Engineer: The target is a PadR family DNA-binding transcriptional regulator from Bacillota.

Target sequence: MKLKFKSGRHAPSFVLLMLAEEPAYGGLLLEKFEKRVPYNRMDSAATYRVLKELEKCGAIESYWDTPLSGRPKKWYRITAYGWDLLEEFKEDIYQSLRGLEFFLEMYRDIKKERREP

Starting nanobody: QVQLQESGGGLVQPGGSLRLSCAASGFTFSDYHMSWVRQAPGEGREWVSYINKNGNRIFYADSVKGRFTIARDNVKNTLYLLMDSLKSDDTAVYYCARHHRTSGSTSLSGIEIVWGQGTQVTVSS

Backbone model:
Amino acid sequence: MKLKFKSGRHAPSFVLLMLAEEPAYGGLLLEKFEKRVPYNRMDSAATYRVLKELEKCGAIESYWDTPLSGRPKKWYRITAYGWDLLEEFKEDIYQSLRGLEFFLEMYRDIKKERREP
Amino acid sequence: QVQLQESGGGLVQPGGSLRLSCAASGFTFSDYHMSWVRQAPGEGREWVSYINKNGNRIFYADSVKGRFTIARDNVKNTLYLLMDSLKSDDTAVYYCARHHRTSGSTSLSGIEIVWGQGTQVTVSS
Repeated sequence: MKLKFKSGRHAPSFVLLMLAEEPAYGGLLLEKFEKRVPYNRMDSAATYRVLKELEKCGAIESYWDTPLSGRPKKWYRITAYGWDLLEEFKEDIYQSLRGLEFFLEMYRDIKKERREP
Repeated sequence: QVQLQESGGGLVQPGGSLRLSCAASGFTFSDYHMSWVRQAPGEGREWVSYINKNGNRIFYADSVKGRFTIARDNVKNTLYLLMDSLKSDDTAVYYCARHHRTSGSTSLSGIEIVWGQGTQVTVSS
């Protein structure tokens, strides 16, 4: 399933990026998105869907941490393949940025010309 | 037509060595990152080792580090796993895995793994 609803097209890139910084469980990732990513569009369902798919392709791996008096938490960490995939995601993001810059430049040029009917 | 064919498995005593090969056909082998993955009886699959398409990034699971060596020959289209100092815990079916991503998107729908049929490695006295 493609992750293009509320979470935006780069959701897999941001999940993998956060895990490249340090291991995390799903709830911690959601907190990090809310606090650190400007204009965050990640929700819980999208985040867990991305985690499942990244694990399926071998880009991340999981392990359980069982606290003394709580429920186990499923932690994720980036793999060696995950680092190479993250590099590819970076290149895709760079190209998306160039497209967005074109939009803003064209919009500015249109407004400057004060186009009339 | 895309095919990954593993070979070189067998029965070996603890401390012994084996060399696994994975012959690739039906695609441009040098364009793809590759892994070895194993599955012991009654267990899930474990990522054993990884080598990127150029051969300059190599990783090993902690359980095999220092004992196993991954290599690739992009001329012969073959992936290798040299296994030394084998232990009973290494008993598993070993799979060659091809990583793939279609370019130009961060979409996960273009990420897939192609698996070989596997080769049995049994370490027993």

Analyst: All structures here are modeled, so every effect on binding is a prediction, not a measurement.

Engineer: Numbering each chain sequentially, what is expected of the binder swap p.Thr106Ile in CDR3?

Analyst: Binding is likely comparable to the start, which remains the running best. Threonine hydrogen-bonds to the target's Arg9 backbone and touches Phe89 and Asp92. Isoleucine rests against target Glu88 and Phe89, apparently an even trade.

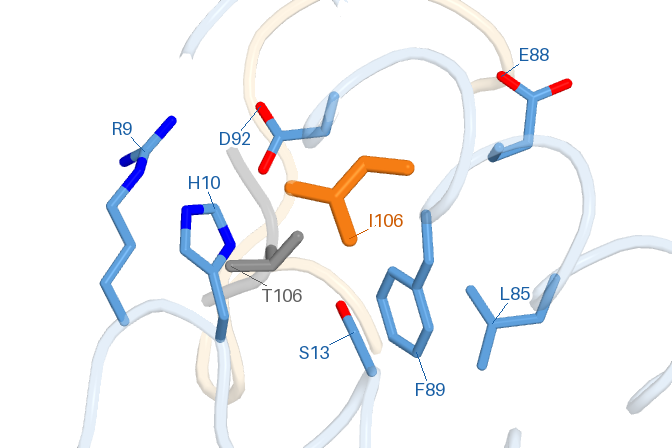
The p.Thr106Ile swap, old side chain gray and new orange, with target residues including Arg9, Glu88, Phe89 and Asp92 in blue. Dashes in these pictures mark polar contacts in a single prediction; the text follows the consensus of the predictions, so the two can differ.

Engineer: Does p.Ile113Pro in CDR3 make a poorer binder?

Analyst: No, it is predicted to be better, and it is kept. Both residues touch target Cys57, but binder His99 gains a hydrogen bond to that cysteine's backbone, and the binder's Thr102 backbone gains one to target Glu88. Binder Arg101 loses its Glu88 salt bridge. Proline may favorably constrain the loop.

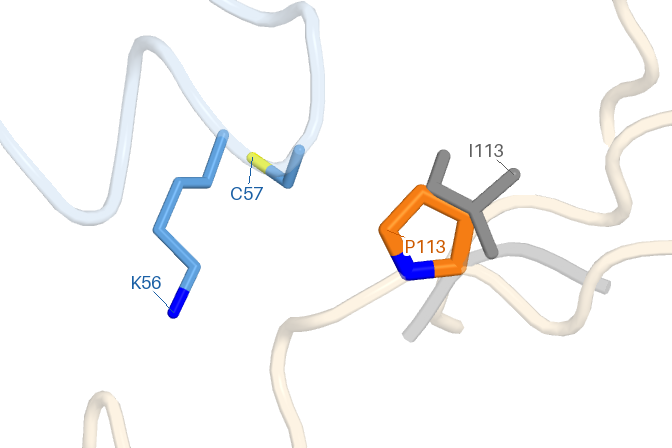
The p.Ile113Pro swap beside target Lys56 and Cys57.

Engineer: What does p.Phe59Leu in CDR2 do?

Analyst: It greatly impairs predicted binding and is dropped. Leucine still meets target Ala80, but the binder's framework Trp47 loses target Cys57 and Gly58, and binder Arg57 loses Ala80. The aromatic ring may brace these neighbors.

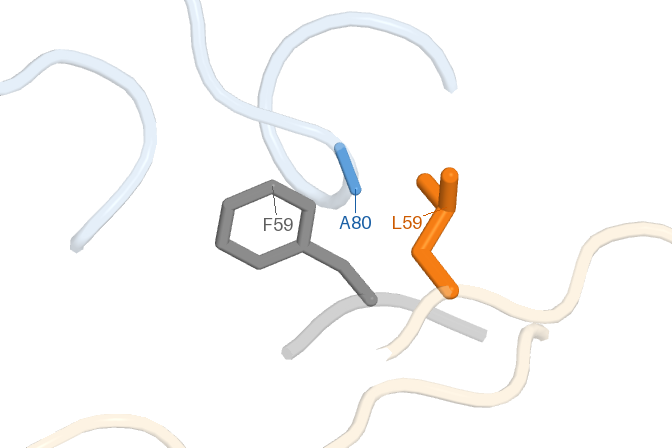
The p.Phe59Leu swap beside target Ala80.

Engineer: How should p.Thr106Asn compare with the running best?

Analyst: Expected binding is similar, so threonine stays. Asparagine gives up target Arg9, Phe89 and Asp92 without finding a stable partner, suggesting this position contributes little.

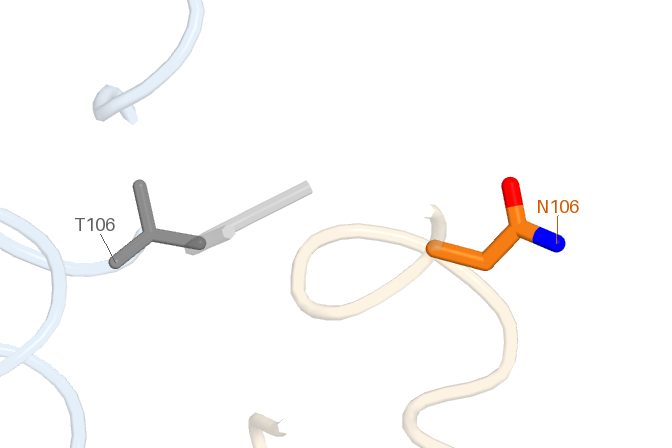
The p.Thr106Asn swap, with the old binder laid onto the new pose.

Engineer: Is the CDR2 variant p.Asn52Arg a poorer binder?

Analyst: No, it is predicted to be equivalent, and asparagine stays. A glancing contact with target Asp84 becomes a salt bridge, but binder His33 loses target Asp84 and Glu88, perhaps canceling the gain.

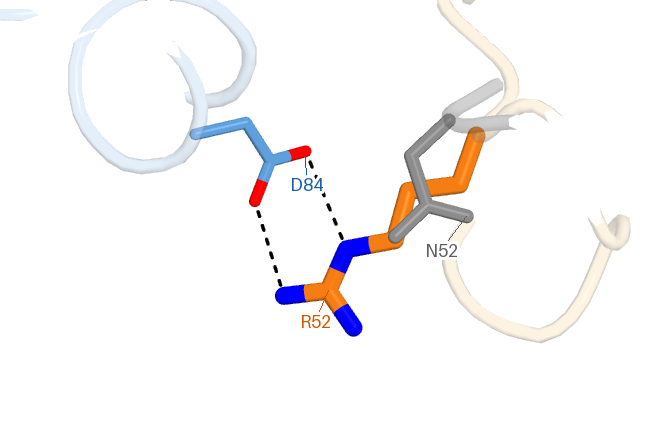
The p.Asn52Arg swap beside target Asp84.

Engineer: Explain what p.Thr102Ile does in CDR3.

Analyst: It enhances modeled binding and joins the running best. Isoleucine keeps the backbone hydrogen bond and packing with target Glu88 while adding Leu85, Phe89 and Asp92. Binder Arg101 also regains its Glu88 salt bridge. A nonpolar side chain probably suits the hydrophobic patch beside these helical acids.

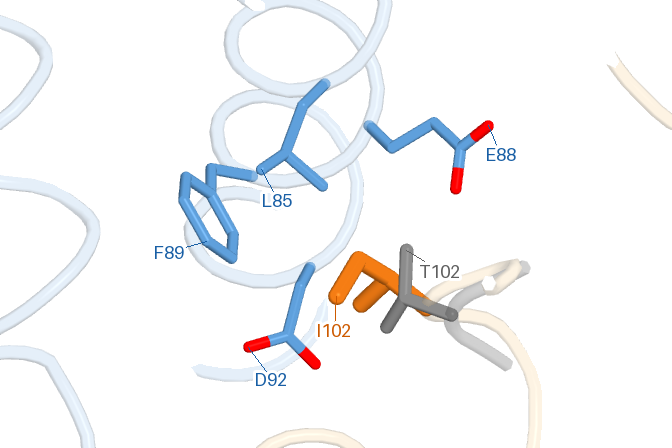
The p.Thr102Ile swap with target Leu85, Glu88, Phe89 and Asp92.

Engineer: What is the outlook for p.Ile111Leu, also in CDR3?

Analyst: Binding is expected to improve, so leucine is carried forward. It retains target Cys57 and adds Leu3 and Phe89. Branching farther from the backbone may let the same nonpolar bulk fit this surface better.

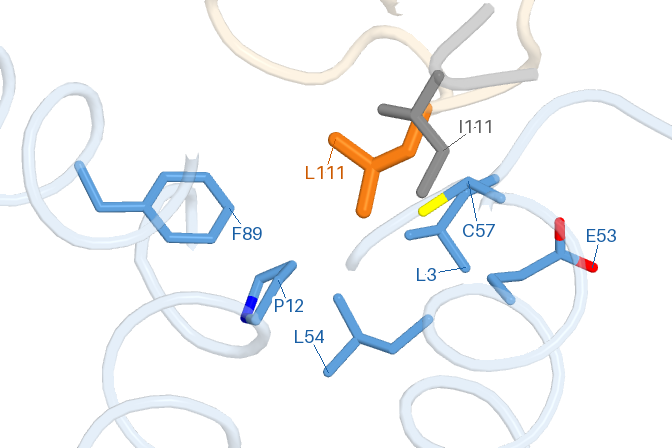
The p.Ile111Leu swap with target residues including Leu3, Cys57 and Phe89.

Engineer: Do p.Ser107His, p.Leu111Phe and p.Pro113Trp together make a poorer binder?

Analyst: Yes, far poorer by prediction, and none is kept. Binder Ser107 has no stable partner, while Leu111 and Pro113 both meet target Cys57. Large rings might crowd that spot, but the variant cannot be placed reliably, and no single swap can be blamed.

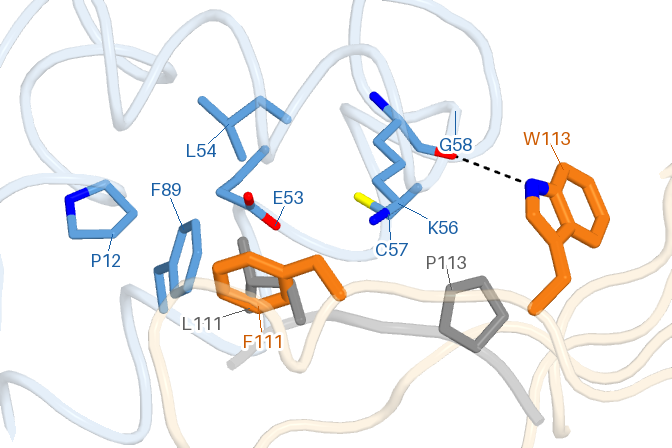
The p.Leu111Phe and p.Pro113Trp swaps with target residues including Lys56, Cys57 and Phe89.

Engineer: What do p.His99Gly, p.Ile102Val and p.Gly110Lys do together in CDR3?

Analyst: They sharply impair predicted binding and are discarded. Glycine loses histidine's hydrogen bond to target Cys57 and most contact with Tyr81. Valine loses target Leu85, and lysine only grazes target Glu53. Binder Asn52 also releases target Asp84. This round cannot separate the effects.

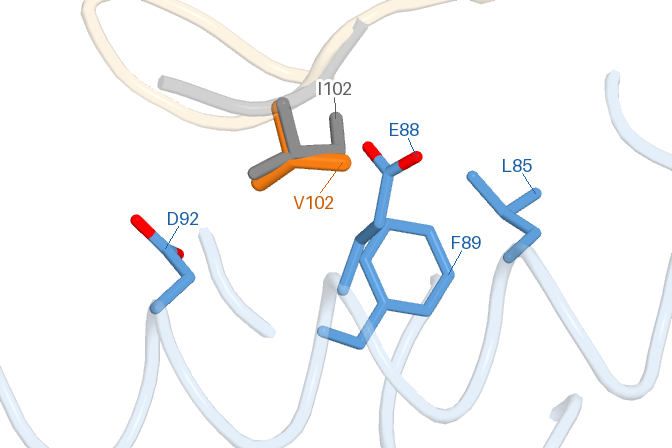
The p.Ile102Val swap with target Leu85, Glu88, Phe89 and Asp92.

Engineer: What is expected of p.Leu108Asp in CDR3?

Analyst: Computed binding is comparable, so leucine stays. In the running best it leans on target Arg9. Aspartate makes no lasting contact despite its complementary charge, so leucine's contact seems dispensable here.

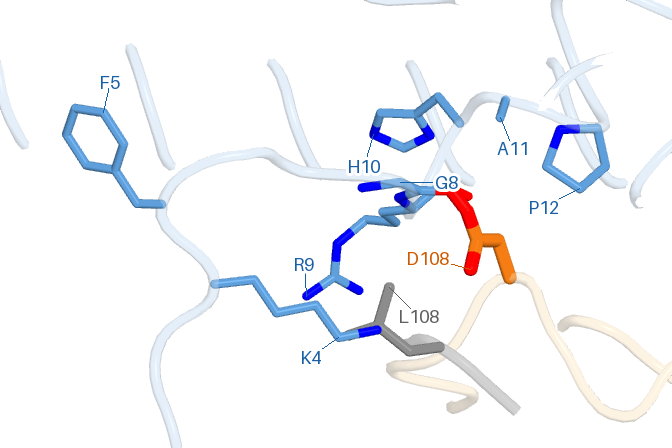
The p.Leu108Asp swap with target residues including Arg9, His10 and Pro12.

Engineer: Is a variant with p.Tyr50Met, p.Asn52Tyr and p.Ile102Asn a poorer binder?

Analyst: Yes, it is predicted to be much poorer and is set aside. The swaps remove two CDR2 side chains that hydrogen-bond to target Asp84 and make the residue facing target Leu85 and Phe89 polar. Any could matter, and the new contacts are too uncertain to read.

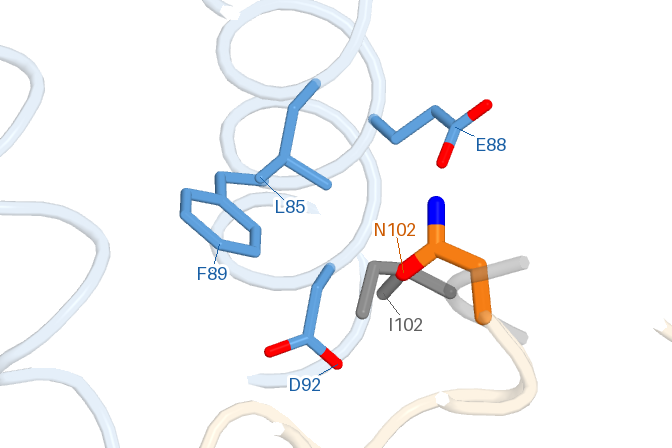
The p.Ile102Asn swap with target Leu85, Glu88, Phe89 and Asp92.

Engineer: What happens with p.Gly55Ser in CDR2 plus p.His100Ile and p.Ile102Val in CDR3?

Analyst: They enhance predicted binding and become the running best. Serine, like glycine, has no stable partner, Ile100 only brushes the target, and valine loses target Leu85. Elsewhere, binder Arg57, Ser103 and Leu108 gain target Trp83, Arg9 and Val50, respectively. The interface may settle differently, but no one swap earns the credit.

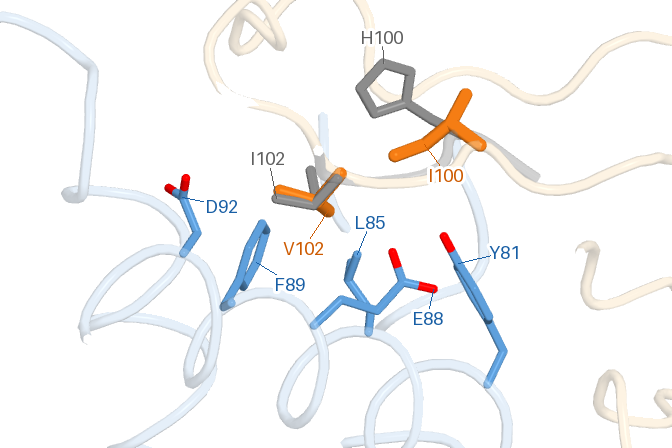
The p.Ile102Val and p.His100Ile swaps with target Tyr81, Leu85, Glu88, Phe89 and Asp92.

Engineer: How should p.Tyr50Lys, p.Ser105Tyr and p.Pro113Val fare together?

Analyst: Expected binding is severely impaired, so all are dropped. Binder Tyr50 lies against target Ala80, Tyr81 and Asp84, binder Ser105 skims target Arg9, and the proline meets target Cys57. Losing the Tyr50 ring or proline's rigidity could hurt, but no dependable arrangement emerges to show which.

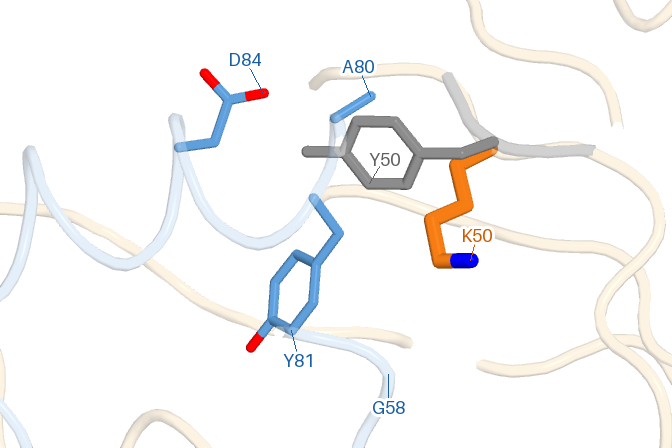
The p.Tyr50Lys swap laid onto the earlier design's pose, with target Gly58, Ala80, Tyr81 and Asp84.

Engineer: Do p.Val102Ile, p.Ser103Arg and p.Leu111Ile make a poorer binder?

Analyst: Yes, a far poorer one in the model, and the running best stands. Binder position 102 loses target Asp92, 103 loses its backbone hydrogen bond to target Arg9, and 111 loses target Phe89. That fits the earlier preference for Leu111, without isolating it.

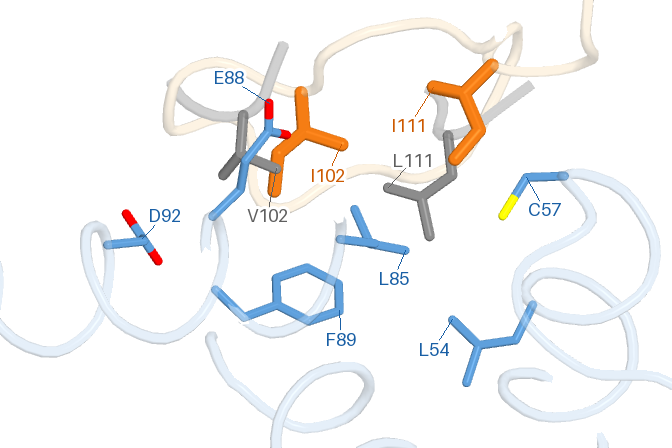
The p.Val102Ile and p.Leu111Ile swaps with target residues including Cys57, Glu88, Phe89 and Asp92.

Engineer: What does p.Arg57Phe in CDR2 do?

Analyst: It strongly impairs predicted binding, so arginine stays. Arginine lies along target Ala80 and Trp83 and forms a salt bridge with Asp84. Phenylalanine cannot pair with that charge, a plausible cause, although the variant's placement is uncertain.

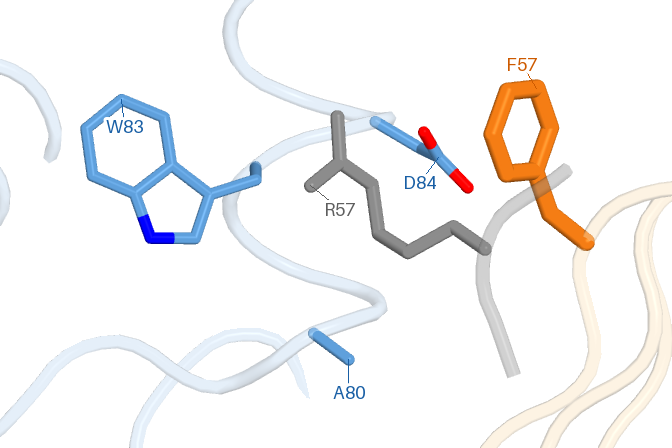
The p.Arg57Phe swap with target Ala80, Trp83 and Asp84.

Engineer: What is expected of p.Thr106Ala?

Analyst: Predicted binding is comparable, and the swap is not kept. Threonine now only grazes target Arg9. Alanine's backbone hydrogen-bonds to it while binder Gly104 loses such a bond, again suggesting a tolerant position.

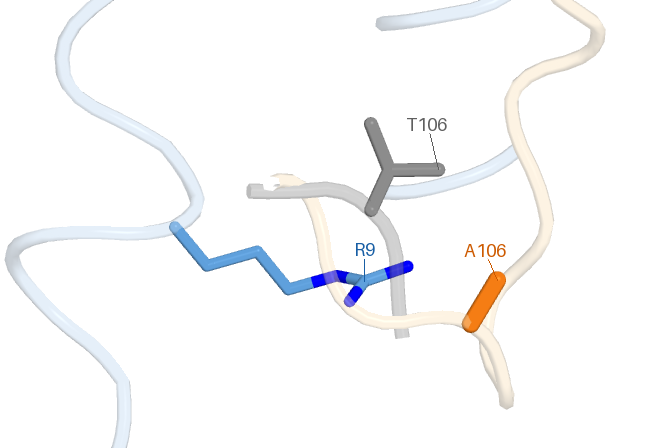
The p.Thr106Ala swap near target Arg9, with the old binder laid onto the new pose.

Engineer: Which design is best overall?

Analyst: The one carrying p.Gly55Ser, p.His100Ile, p.Thr102Val, p.Ile111Leu and p.Ile113Pro, predicted to bind far better than the start.

Its sequence: QVQLQESGGGLVQPGGSLRLSCAASGFTFSDYHMSWVRQAPGEGREWVSYINKNSNRIFYADSVKGRFTIARDNVKNTLYLLMDSLKSDDTAVYYCARHIRVSGSTSLSGLEPVWGQGTQVTVSS

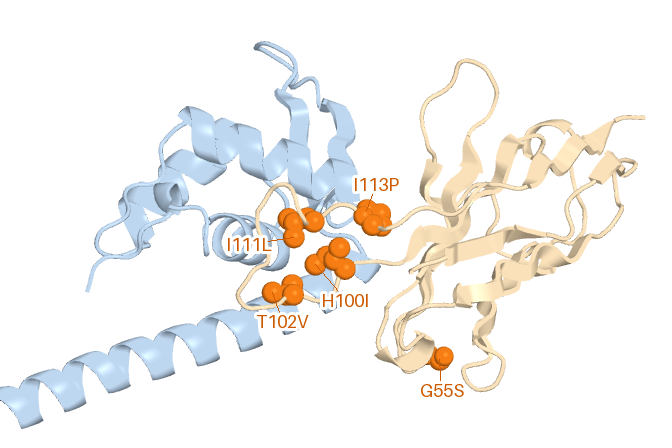
The whole final complex, target pale blue and binder pale orange, with side chains that differ from the start as orange spheres.

Engineer: What does this target want from a binder?

Analyst: The predictions favor aromatic and polar CDR2 partners for the target helix around Ala80 and Asp84: binder Phe59 for packing, Arg57 for a salt bridge, and probably Tyr50 and Asn52 for hydrogen bonds. Binder His33 and Arg101 supply polar partners for target Glu88.

In CDR3, they favor valine or isoleucine at 102 against target Phe89, leucine at 111 spanning target Cys57 and Phe89, and proline at 113, which joins framework Trp47 against that cysteine. Binder position 106 tolerates variety.

They disfavor replacing binder Phe59 with leucine or Arg57 with phenylalanine. Bulky rings at 111 and 113 and loss of Tyr50 also look risky, though that evidence comes only from combined swaps.